# Changing a minibinder against D-sorbitol dehydrogenase

The target was a bacterial membrane-bound, FAD-containing D-sorbitol dehydrogenase, possibly just one domain of it.

Target sequence: MNAKTLETQQFLQLSVKLTAFSEFQLQGTGQLEEYYDAVYQIIGEKNMIQLLTTFDEIQDDTGSDEVAFDKQFRAKVLSDEKLGPITRSIIKLWFVGTWYQLPKSWNDTFGLLENDKTYVISPSAYKEGLLWPTIGSHPMGAKAPGYGTWSAPPEIPAID

Starting minibinder: MSLKELAKNGFDDQKKVIREIQKEAKKEFERLMKSGLSYEEVIKKIIKKFNELVDEYLGPNAKQ

The predicted pose of the binder on its target:
């Protein structure tokens, strides 16, 4: 397995933990590679390696002990000043198809990242957002062929 | 267990916390659908609510 395939699989396993959606469900969105590439370009190689390596080390340290895993994950990832905000933006990415810019405090501490700007990844990313099955709804643009113009900011579909 | 009980008890289970965020988002969506707002307005508000819940309950200030 080449390095990108390994990192994409690590990103998938991290995403299962972050979203509580199954590997099958996340792969079924068709968004895994697009999201991995987007996050990589936004946070950069060093931050991506730190995130994925930290996640993998927790898995190695805890094995099948999920309680121990969750304790280390909360402490070393979710509560971490650098990694925590990144993971919250990844959650929002999966649920809404949108990258949300890291907090100003993150920029003040770690430096401004040129590509860290709020934007909808793509029309398909928005349509495949996990929020819609979560609330029992469907994105607006999927209901009316030819009537898909945006009447609101890019993160909101057109009125159907 | 509710989001407030999870945060109060310092519960570490990420999947449980994110599942409770999802339940709260669905509950808020159902409330908003009865409010008379347009569907577009409901969607804008629920996206905002979901993002706020993520930041509130998975951030460092979530009574950890």
């Amino acid at each position: 397995m080449n390095a990108k395939t390994l990192e994409t699989q690590q990103f998938l396993q991290l995403s299962v933990k972050l979203t509580a959606f199954s590997e099958f469900q996340l792969q079924g969105t068709g968004q895994l590679e697009e999201y991995y590439d987007a996050v990589y370009q936004i946070i950069g190689e060093k931050n991506m390696i730190q995130l994925l390596t930290t996640f993998d080390e927790i898995q190695d340290d805890t094995g099948s002990d999920e309680v121990a895993f969750d304790k280390q994950f909360r402490a070393k990832v979710l509560s971490d000043e650098k990694l925590g905000p990144i993971t919250r933006s990844i959650i929002k990415l999966w649920f809404v198809g949108t990258w949300y810019q890291l907090p100003k405090s993150w920029n003040d501490t770690f430096g401004l990242l040129e590509n860290d700007k709020t934007y909808v990844i793509s029309p398909s990313a928005y349509k495949e957002g996990l929020l819609w099955p979560t609330i029992g709804s469907h994105p607006m643009g999927a209901k009316a062929p030819g009537y898909g113009t945006w009447s609101a900011p890019p993160e909101i579909p057109a009125i159907d | 267990m509710s989001l407030k009980e999870l945060a109060k008890n310092g519960f570490d289970d990420q999947k449980k916390v994110i599942r409770e965020i999802q339940k709260e988002a669905k509950k808020e969506f159902e409330r908003l659908m009865k409010s008379g707002l347009s569907y577009e307005e409901v969607i804008k508000k629920i996206i905002k609510k979901f993002n706020e819940l993520v930041d509130e309950y998975l951030g460092p200030n979530a009574k950890q």

Every structure and effect described here was computed, not measured.

## 1. Arg19Leu and Leu58Gln

Predicted binding after Arg19Leu and Leu58Gln was about the same, so the starting design stayed. In the binder's second helix, Leu19 lay against target Ala20 as arginine had. In its third helix, Gln58 added contact with target Ile91 and kept a hydrogen bond to target Arg88. That bond used the binder's backbone, which any side chain leaves available.

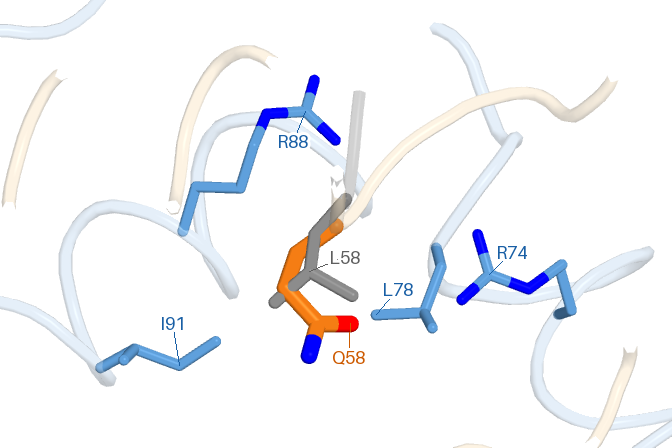
Leu58Gln with target Arg74, Leu78, Arg88 and Ile91, showing the old side chain in gray, the new in orange and the target's residues in blue. Throughout, dashed lines are the polar contacts of just the one model drawn; the text counts only contacts that most of the models share.

## 2. Arg19Ile and Glu40Leu

Against the starting design, the Arg19Ile and Glu40Leu candidate tied on predicted affinity and was set aside. Binder Ile19 still met target Ala20, suggesting that this contact needed no charge. Position 40, in the binder's third helix, made no lasting contact as either residue.

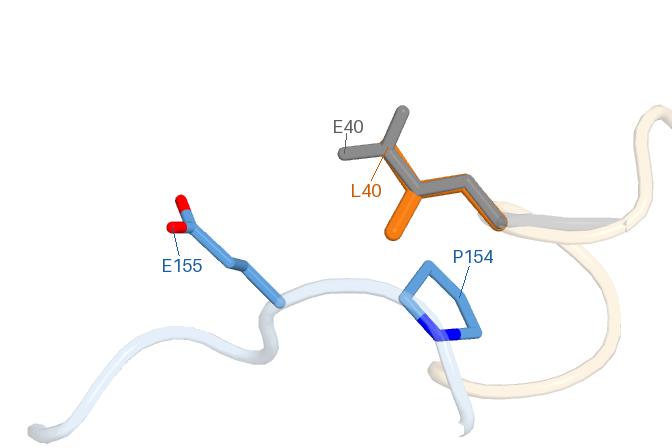
Glu40Leu with target Pro154 and Glu155, the old binder overlaid on the new pose.

## 3. Asp12Glu and Phe29Tyr

Asp12Glu and Phe29Tyr seemed inconsequential for modelled binding and were not kept. The binder's loop residue Asp12 had rested against target Asp70, Lys71 and Arg74, which the longer glutamate only grazed. In the second helix, binder Tyr29 preserved the ring's contacts with target Ile135 and Ser137.

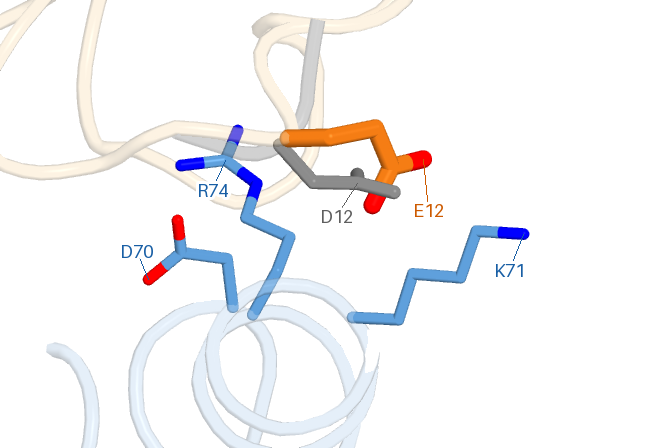
Asp12Glu with target Asp70, Lys71 and Arg74.

## 4. Tyr39Glu and Glu40Asn

Tyr39Glu and Glu40Asn probably left the binder holding the target just as tightly, by prediction, and neither was adopted. Binder Tyr39, in the third helix, had hydrogen-bonded to target Ser137 and the backbone of His138. Glu39 lost these bonds and merely brushed target Gly141, while binder Asn40 skimmed target Met140. The tyrosine's bonds appeared dispensable here.

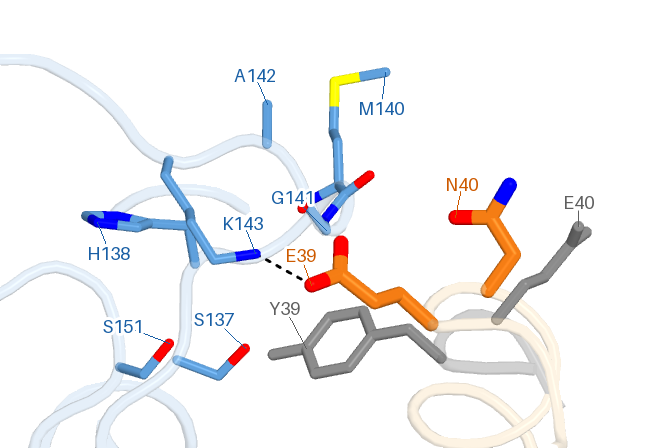
Tyr39Glu and Glu40Asn with target Ser137, His138, Met140 and Gly141.

## 5. Ile18Met and Gly59Ser

The binder bearing Ile18Met and Gly59Ser was predicted to engage the target as tightly as the starting design, which stayed. In the second helix, binder Met18 kept isoleucine's contacts with target Thr19 and Ala20 and reached on to the hydrophobic Ile91 and Phe95. However, binder Gln22 lost its hydrogen bond to target Thr134. The binder's loop position 59 remained marginal to the interface.

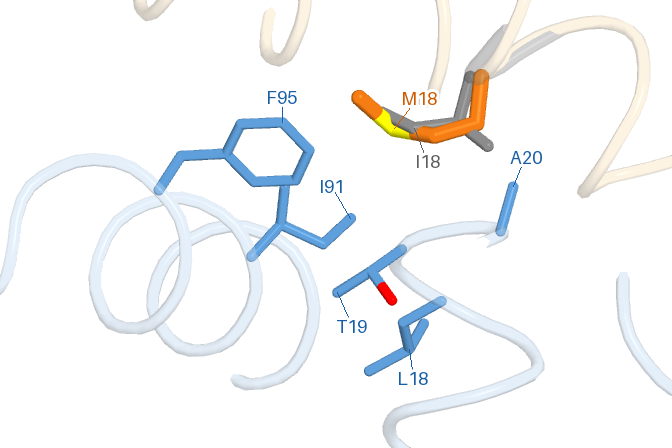
Ile18Met with target Thr19, Ala20, Ile91 and Phe95.

## 6. Lys15Val and Tyr39Phe

Computed binding after Lys15Val and Tyr39Phe was essentially unchanged, and both were dropped. Binder Lys15, in the second helix, had stretched across target Val16, Lys17 and Ala20, whereas the short valine reached only Lys17. Lacking a hydroxyl, binder Phe39 could not hydrogen-bond to the target's Ser137 loop and hardly touched it.

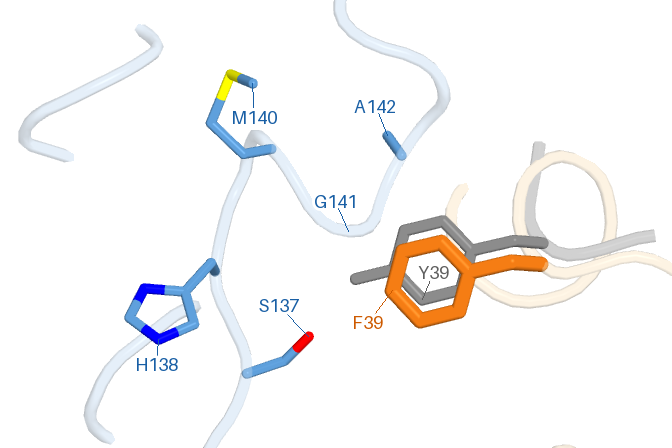
Tyr39Phe with target Ser137, His138, Gly141 and Ala142.

## 7. Lys26Asp and Glu40Met

Against the starting design, the Lys26Asp and Glu40Met candidate lost on predicted affinity and was discarded. Binder Lys26, in the second helix, had lain on target Ile135, which Asp26 scarcely reached. Binder Met40 picked up target Glu155, but binder Gln22 and Tyr39 lost hydrogen bonds to the target.

Lysine's long carbon chain can cover a hydrophobic residue in a way that a short carboxylate cannot. That could explain the loss, though neither change was tested alone.

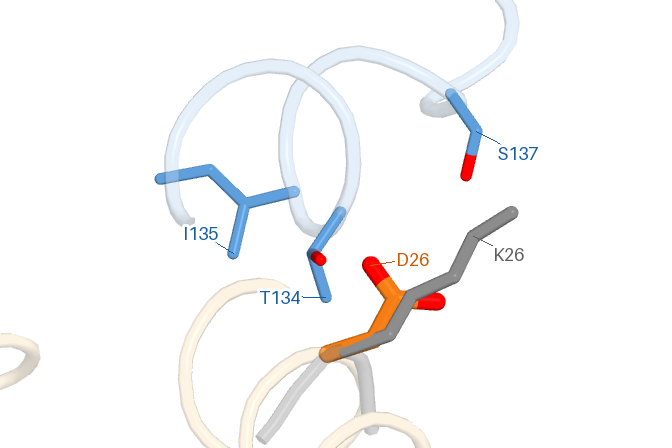
Lys26Asp with target Thr134, Ile135 and Ser137.

## 8. Gln14Ser and Ile18Met

Gln14Ser and Ile18Met together appeared favorable to predicted binding, and this candidate became the best design so far. Binder Gln14, in the second helix, had touched target Lys17, Leu18, Phe73 and Leu78 and hydrogen-bonded to the Leu18 backbone. Serine kept only Phe73. Binder Met18 again extended to target Ile91 and Phe95, and the backbone of binder Tyr57 gained a hydrogen bond to target Arg74.

Met18 had made the same contacts in candidate 5 without a gain, so the credit belonged to the pair. Perhaps a smaller residue one helical turn away let the methionine settle better.

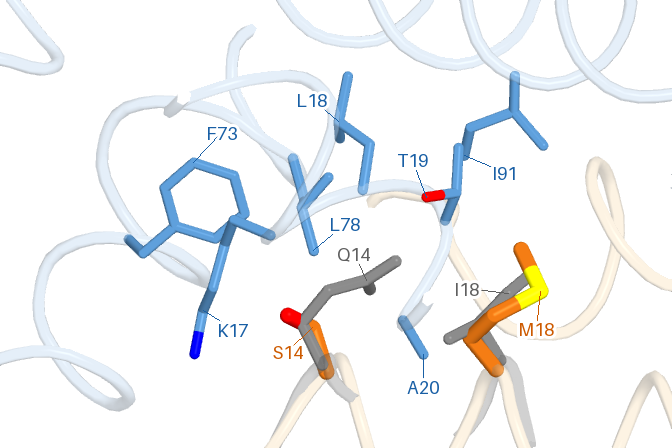
Ile18Met and Gln14Ser with target Leu18, Thr19, Ala20, Phe73 and Ile91.

## 9. Asp13Asn and Ser35Thr

Asp13Asn and Ser35Thr left the expected grip on the target about as tight, so the best design so far still carried only Ser14 and Met18 as changes. The binder's loop residue Asp13 had sat near the like-charged target Asp70. Neutral asparagine rested against it, but removing the apparent repulsion brought no visible benefit. Binder position 35 stayed off the interface.

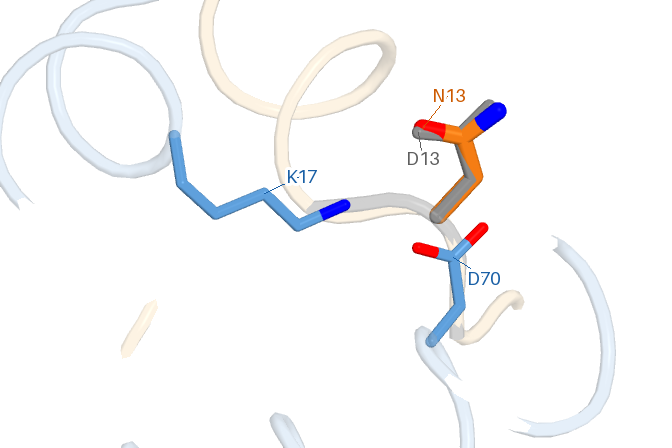
Asp13Asn with target Lys17 and Asp70.

## 10. Phe11Tyr and Phe50Ser

The binder bearing Phe11Tyr and Phe50Ser was modelled to engage the target as tightly as the best design so far and did not replace it. Either ring at the binder's loop position 11 only grazed target Arg74. Binder Phe50, in the third helix, had covered target Ile91, Phe95 and Leu131, and serine gave up nearly all of this. Losing so much hydrophobic packing would usually hurt, and the contacts did not explain the tie.

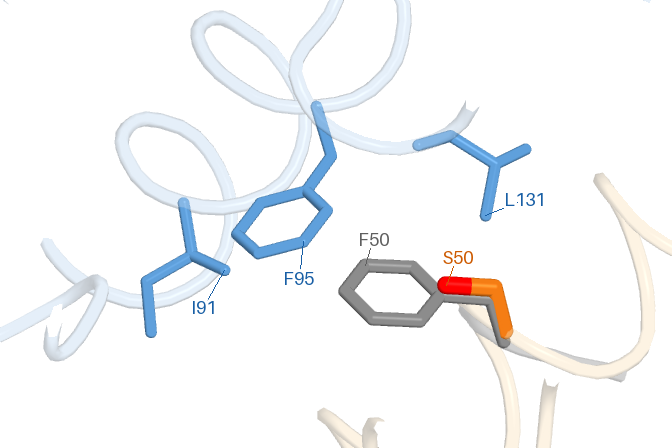
Phe50Ser with target Ile91, Phe95 and Leu131.

## 11. Ile46Val and Gly59Ala

Predicted binding after Ile46Val and Gly59Ala was no different, and neither was retained. In the third helix, binder Val46 kept target Ile135 and added Leu131, while its neighbor Ile47 lost target Trp132. Binder Ala59 formed a backbone hydrogen bond to target Arg74, which glycine had only brushed. These shifts may have offset each other.

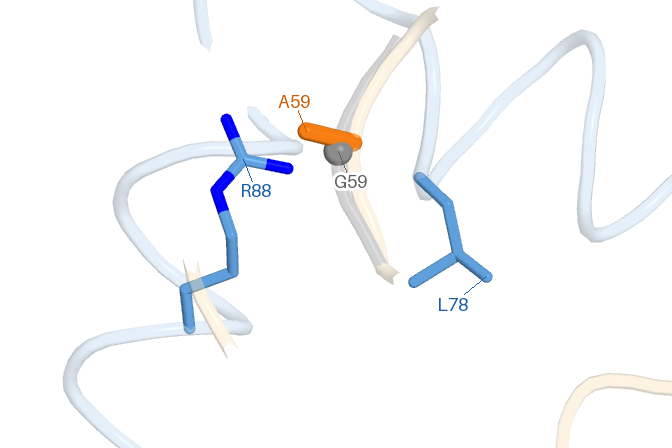
Gly59Ala with target Leu78 and Arg88.

## 12. Phe29Met and Asp55Asn

Against the best design so far, the Phe29Met and Asp55Asn candidate tied on computed affinity and was passed over. Binder Met29 held target Ile135 but lost Ser137. In the third helix, binder Asn55 replaced aspartate's salt bridge to target Lys92 with a hydrogen bond, so a neutral polar partner seemed sufficient.

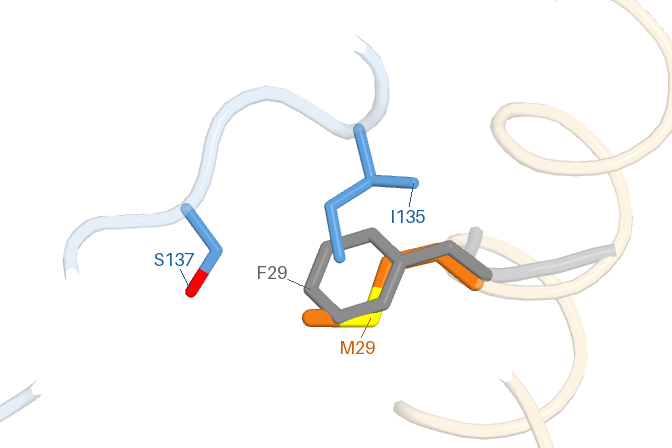
Phe29Met with target Ile135 and Ser137.

## 13. Gln22Leu and Tyr57Asp

Gln22Leu and Tyr57Asp seemed to make no difference to predicted binding and were left behind. In the second helix, binder Leu22 kept glutamine's packing against target Phe95 and Thr134 but could not hydrogen-bond to the Thr19 backbone. Binder Asp57 retained the main-chain bond to target Arg74, which evidently did not require the ring.

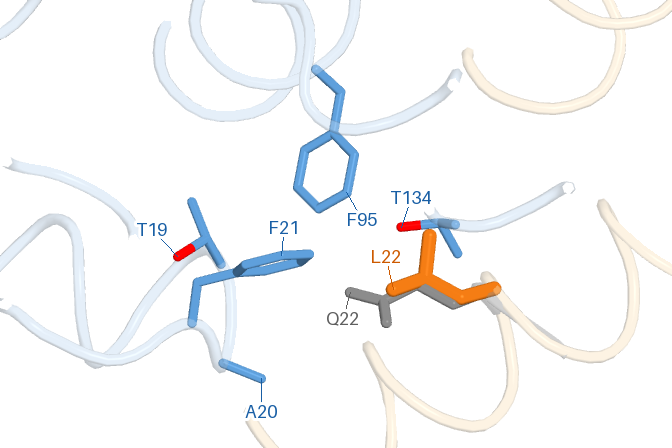
Gln22Leu with target Thr19, Phe95 and Thr134.

## 14. Glu40Lys and Leu58Met

Glu40Lys and Leu58Met probably left the binder attached just as tightly in the model, and the best design so far stood. Binder position 40 moved from target Met140 to Glu155, without a salt bridge despite the opposite charges. Binder Met58 kept its backbone bond to target Arg88 and reached Ile91, much as glutamine had.

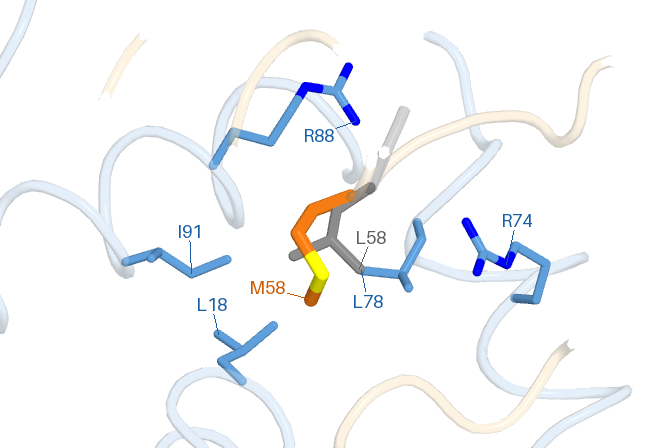
Leu58Met with target Arg74, Arg88 and Ile91.

## 15. Ile46Val and Val54Ile

The binder bearing Ile46Val and Val54Ile was expected to engage the target as tightly as the best design so far, and it was not kept. Binder Val46 stayed on target Ile135, and binder Ile47 again lost target Trp132. In the third helix, binder Ile54 met the same target residues as valine had (Arg88, Ile91 and Lys92), so its extra carbon found no new partner.

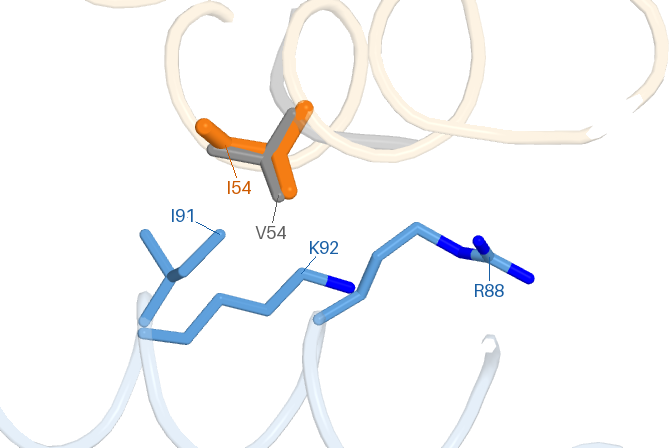
Val54Ile with target Arg88, Ile91 and Lys92.

## 16. Lys15Val and Phe29Tyr

Modelled binding after Lys15Val and Phe29Tyr was about equal, and the pair was set aside. Binder Val15 touched target Lys17 and Ala20 but missed Val16. Binder Tyr29 kept target Ile135 and lost Ser137. Each retained part of its predecessor's footprint, which was apparently enough.

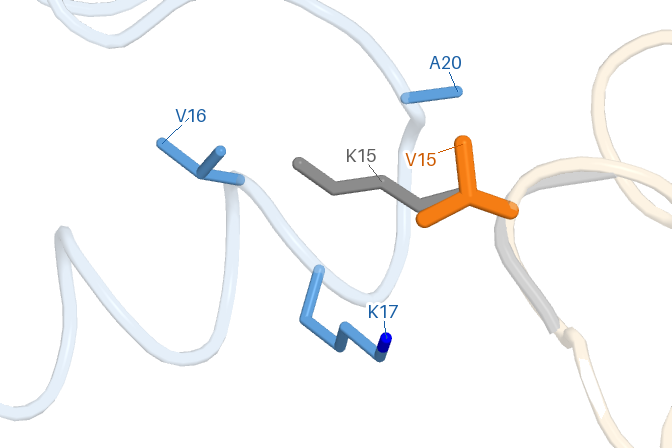
Lys15Val with target Val16, Lys17 and Ala20.

## 17. Gly10Tyr and Phe29Tyr

Against the best design so far, the Gly10Tyr and Phe29Tyr candidate won on predicted affinity and took its place. Binder Tyr29 lay on target Ile135 and Ser137 like phenylalanine, and the binder's loop residue Tyr10 made no lasting contact. Elsewhere, target Arg74 gained packing from binder Phe11 and hydrogen bonds from the backbones of binder Phe11 and Leu58.

Replacing a flexible glycine may have steadied the loop beside that arginine. Tyr29 had featured only in ties before, but Tyr10 was never tested alone, so the gain could not be assigned to either.

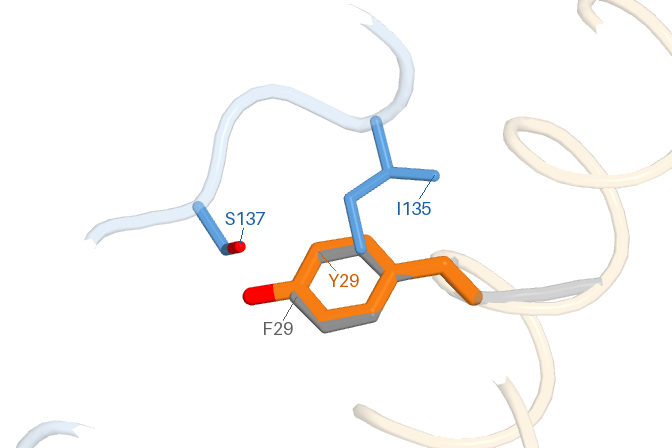
Phe29Tyr with target Ile135 and Ser137.

## 18. Phe11Gln and Tyr39Phe

Phe11Gln and Tyr39Phe appeared unfavorable to predicted binding and were rejected. Binder Gln11 kept the backbone bond to target Arg74 but lost the ring's packing, and binder Leu58 lost its bond to that arginine. Binder Phe39 gave up the hydrogen bond to the target's His138 backbone.

Phe39 had been tolerated in candidate 6, which hinted that the loosening around target Arg74 mattered. That was a different background, though, so either change could have contributed.

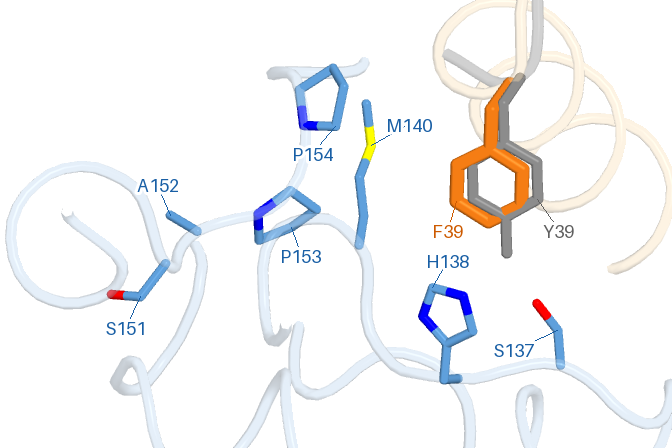
Tyr39Phe with target Ser137, His138 and Met140.

## 19. Tyr29Leu and Ile43Val

Tyr29Leu and Ile43Val left predicted binding about as tight and were not adopted. Binder Leu29 kept target Ile135 but lost Ser137. In the third helix, binder Val43 stayed on target Trp132 and added Pro154. Smaller hydrophobic residues seemed adequate at both sites.

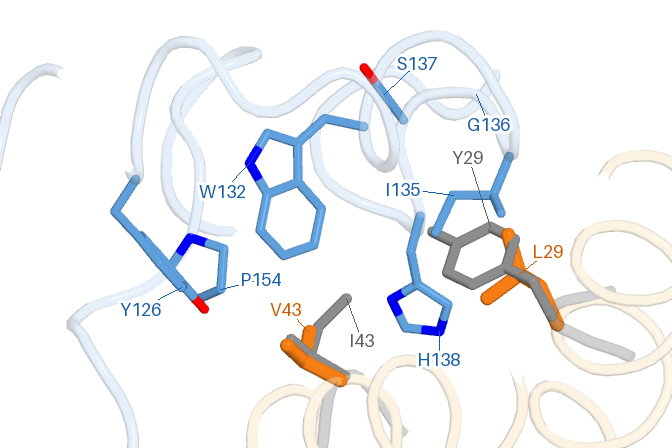
Ile43Val and Tyr29Leu with target Trp132, Ile135, Ser137 and Pro154.

## What the predictions favored

The overall best was candidate 17, carrying Gly10Tyr, Gln14Ser, Ile18Met and Phe29Tyr. It was predicted to bind better than the starting design, with a confidently modelled interface.

Final sequence: MSLKELAKNYFDDSKKVMREIQKEAKKEYERLMKSGLSYEEVIKKIIKKFNELVDEYLGPNAKQ

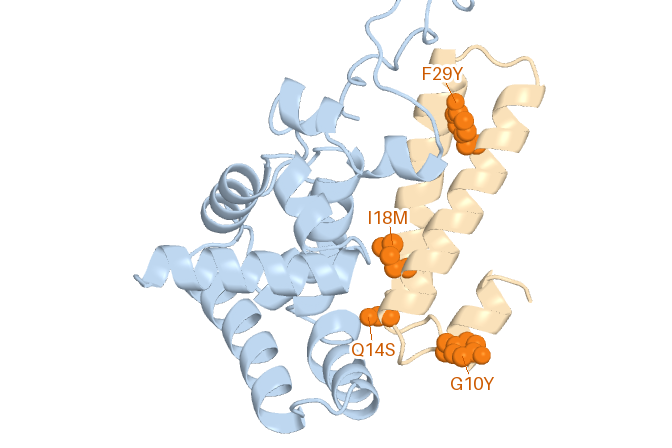
The whole final complex, with the target in pale blue, the binder in pale orange and the side chains differing from the start as orange spheres.

The predictions favored hydrophobic cover for the target's nonpolar surface. Binder Met18, paired with a small Ser14, reached target Ile91 and Phe95. Binder Phe50 and Val54 shared that area, although Phe50 proved replaceable. Binder Ile43 and Ile47 covered target Trp132, while binder Lys26, Tyr29 and Ile46 surrounded target Ile135. Position 29 accepted aromatic and aliphatic side chains.

Among polar contacts, both improvements coincided with new bonds from the binder's backbone to target Arg74. In the final design, these came from binder Phe11 and residues 57 to 59, with the Phe11 ring resting on the arginine. Binder Asn51 hydrogen-bonded to target Tyr100 but was never varied, and target Lys92 accepted aspartate or asparagine at binder position 55.

The combinations to avoid were Lys26Asp with Glu40Met and Phe11Gln with Tyr39Phe, so the predictions favored keeping a long side chain at binder position 26 and a ring at 11, with Tyr39 the cautious choice. Changes at binder positions 13, 19, 35 and 40 offered no predicted gain in the pairs tried.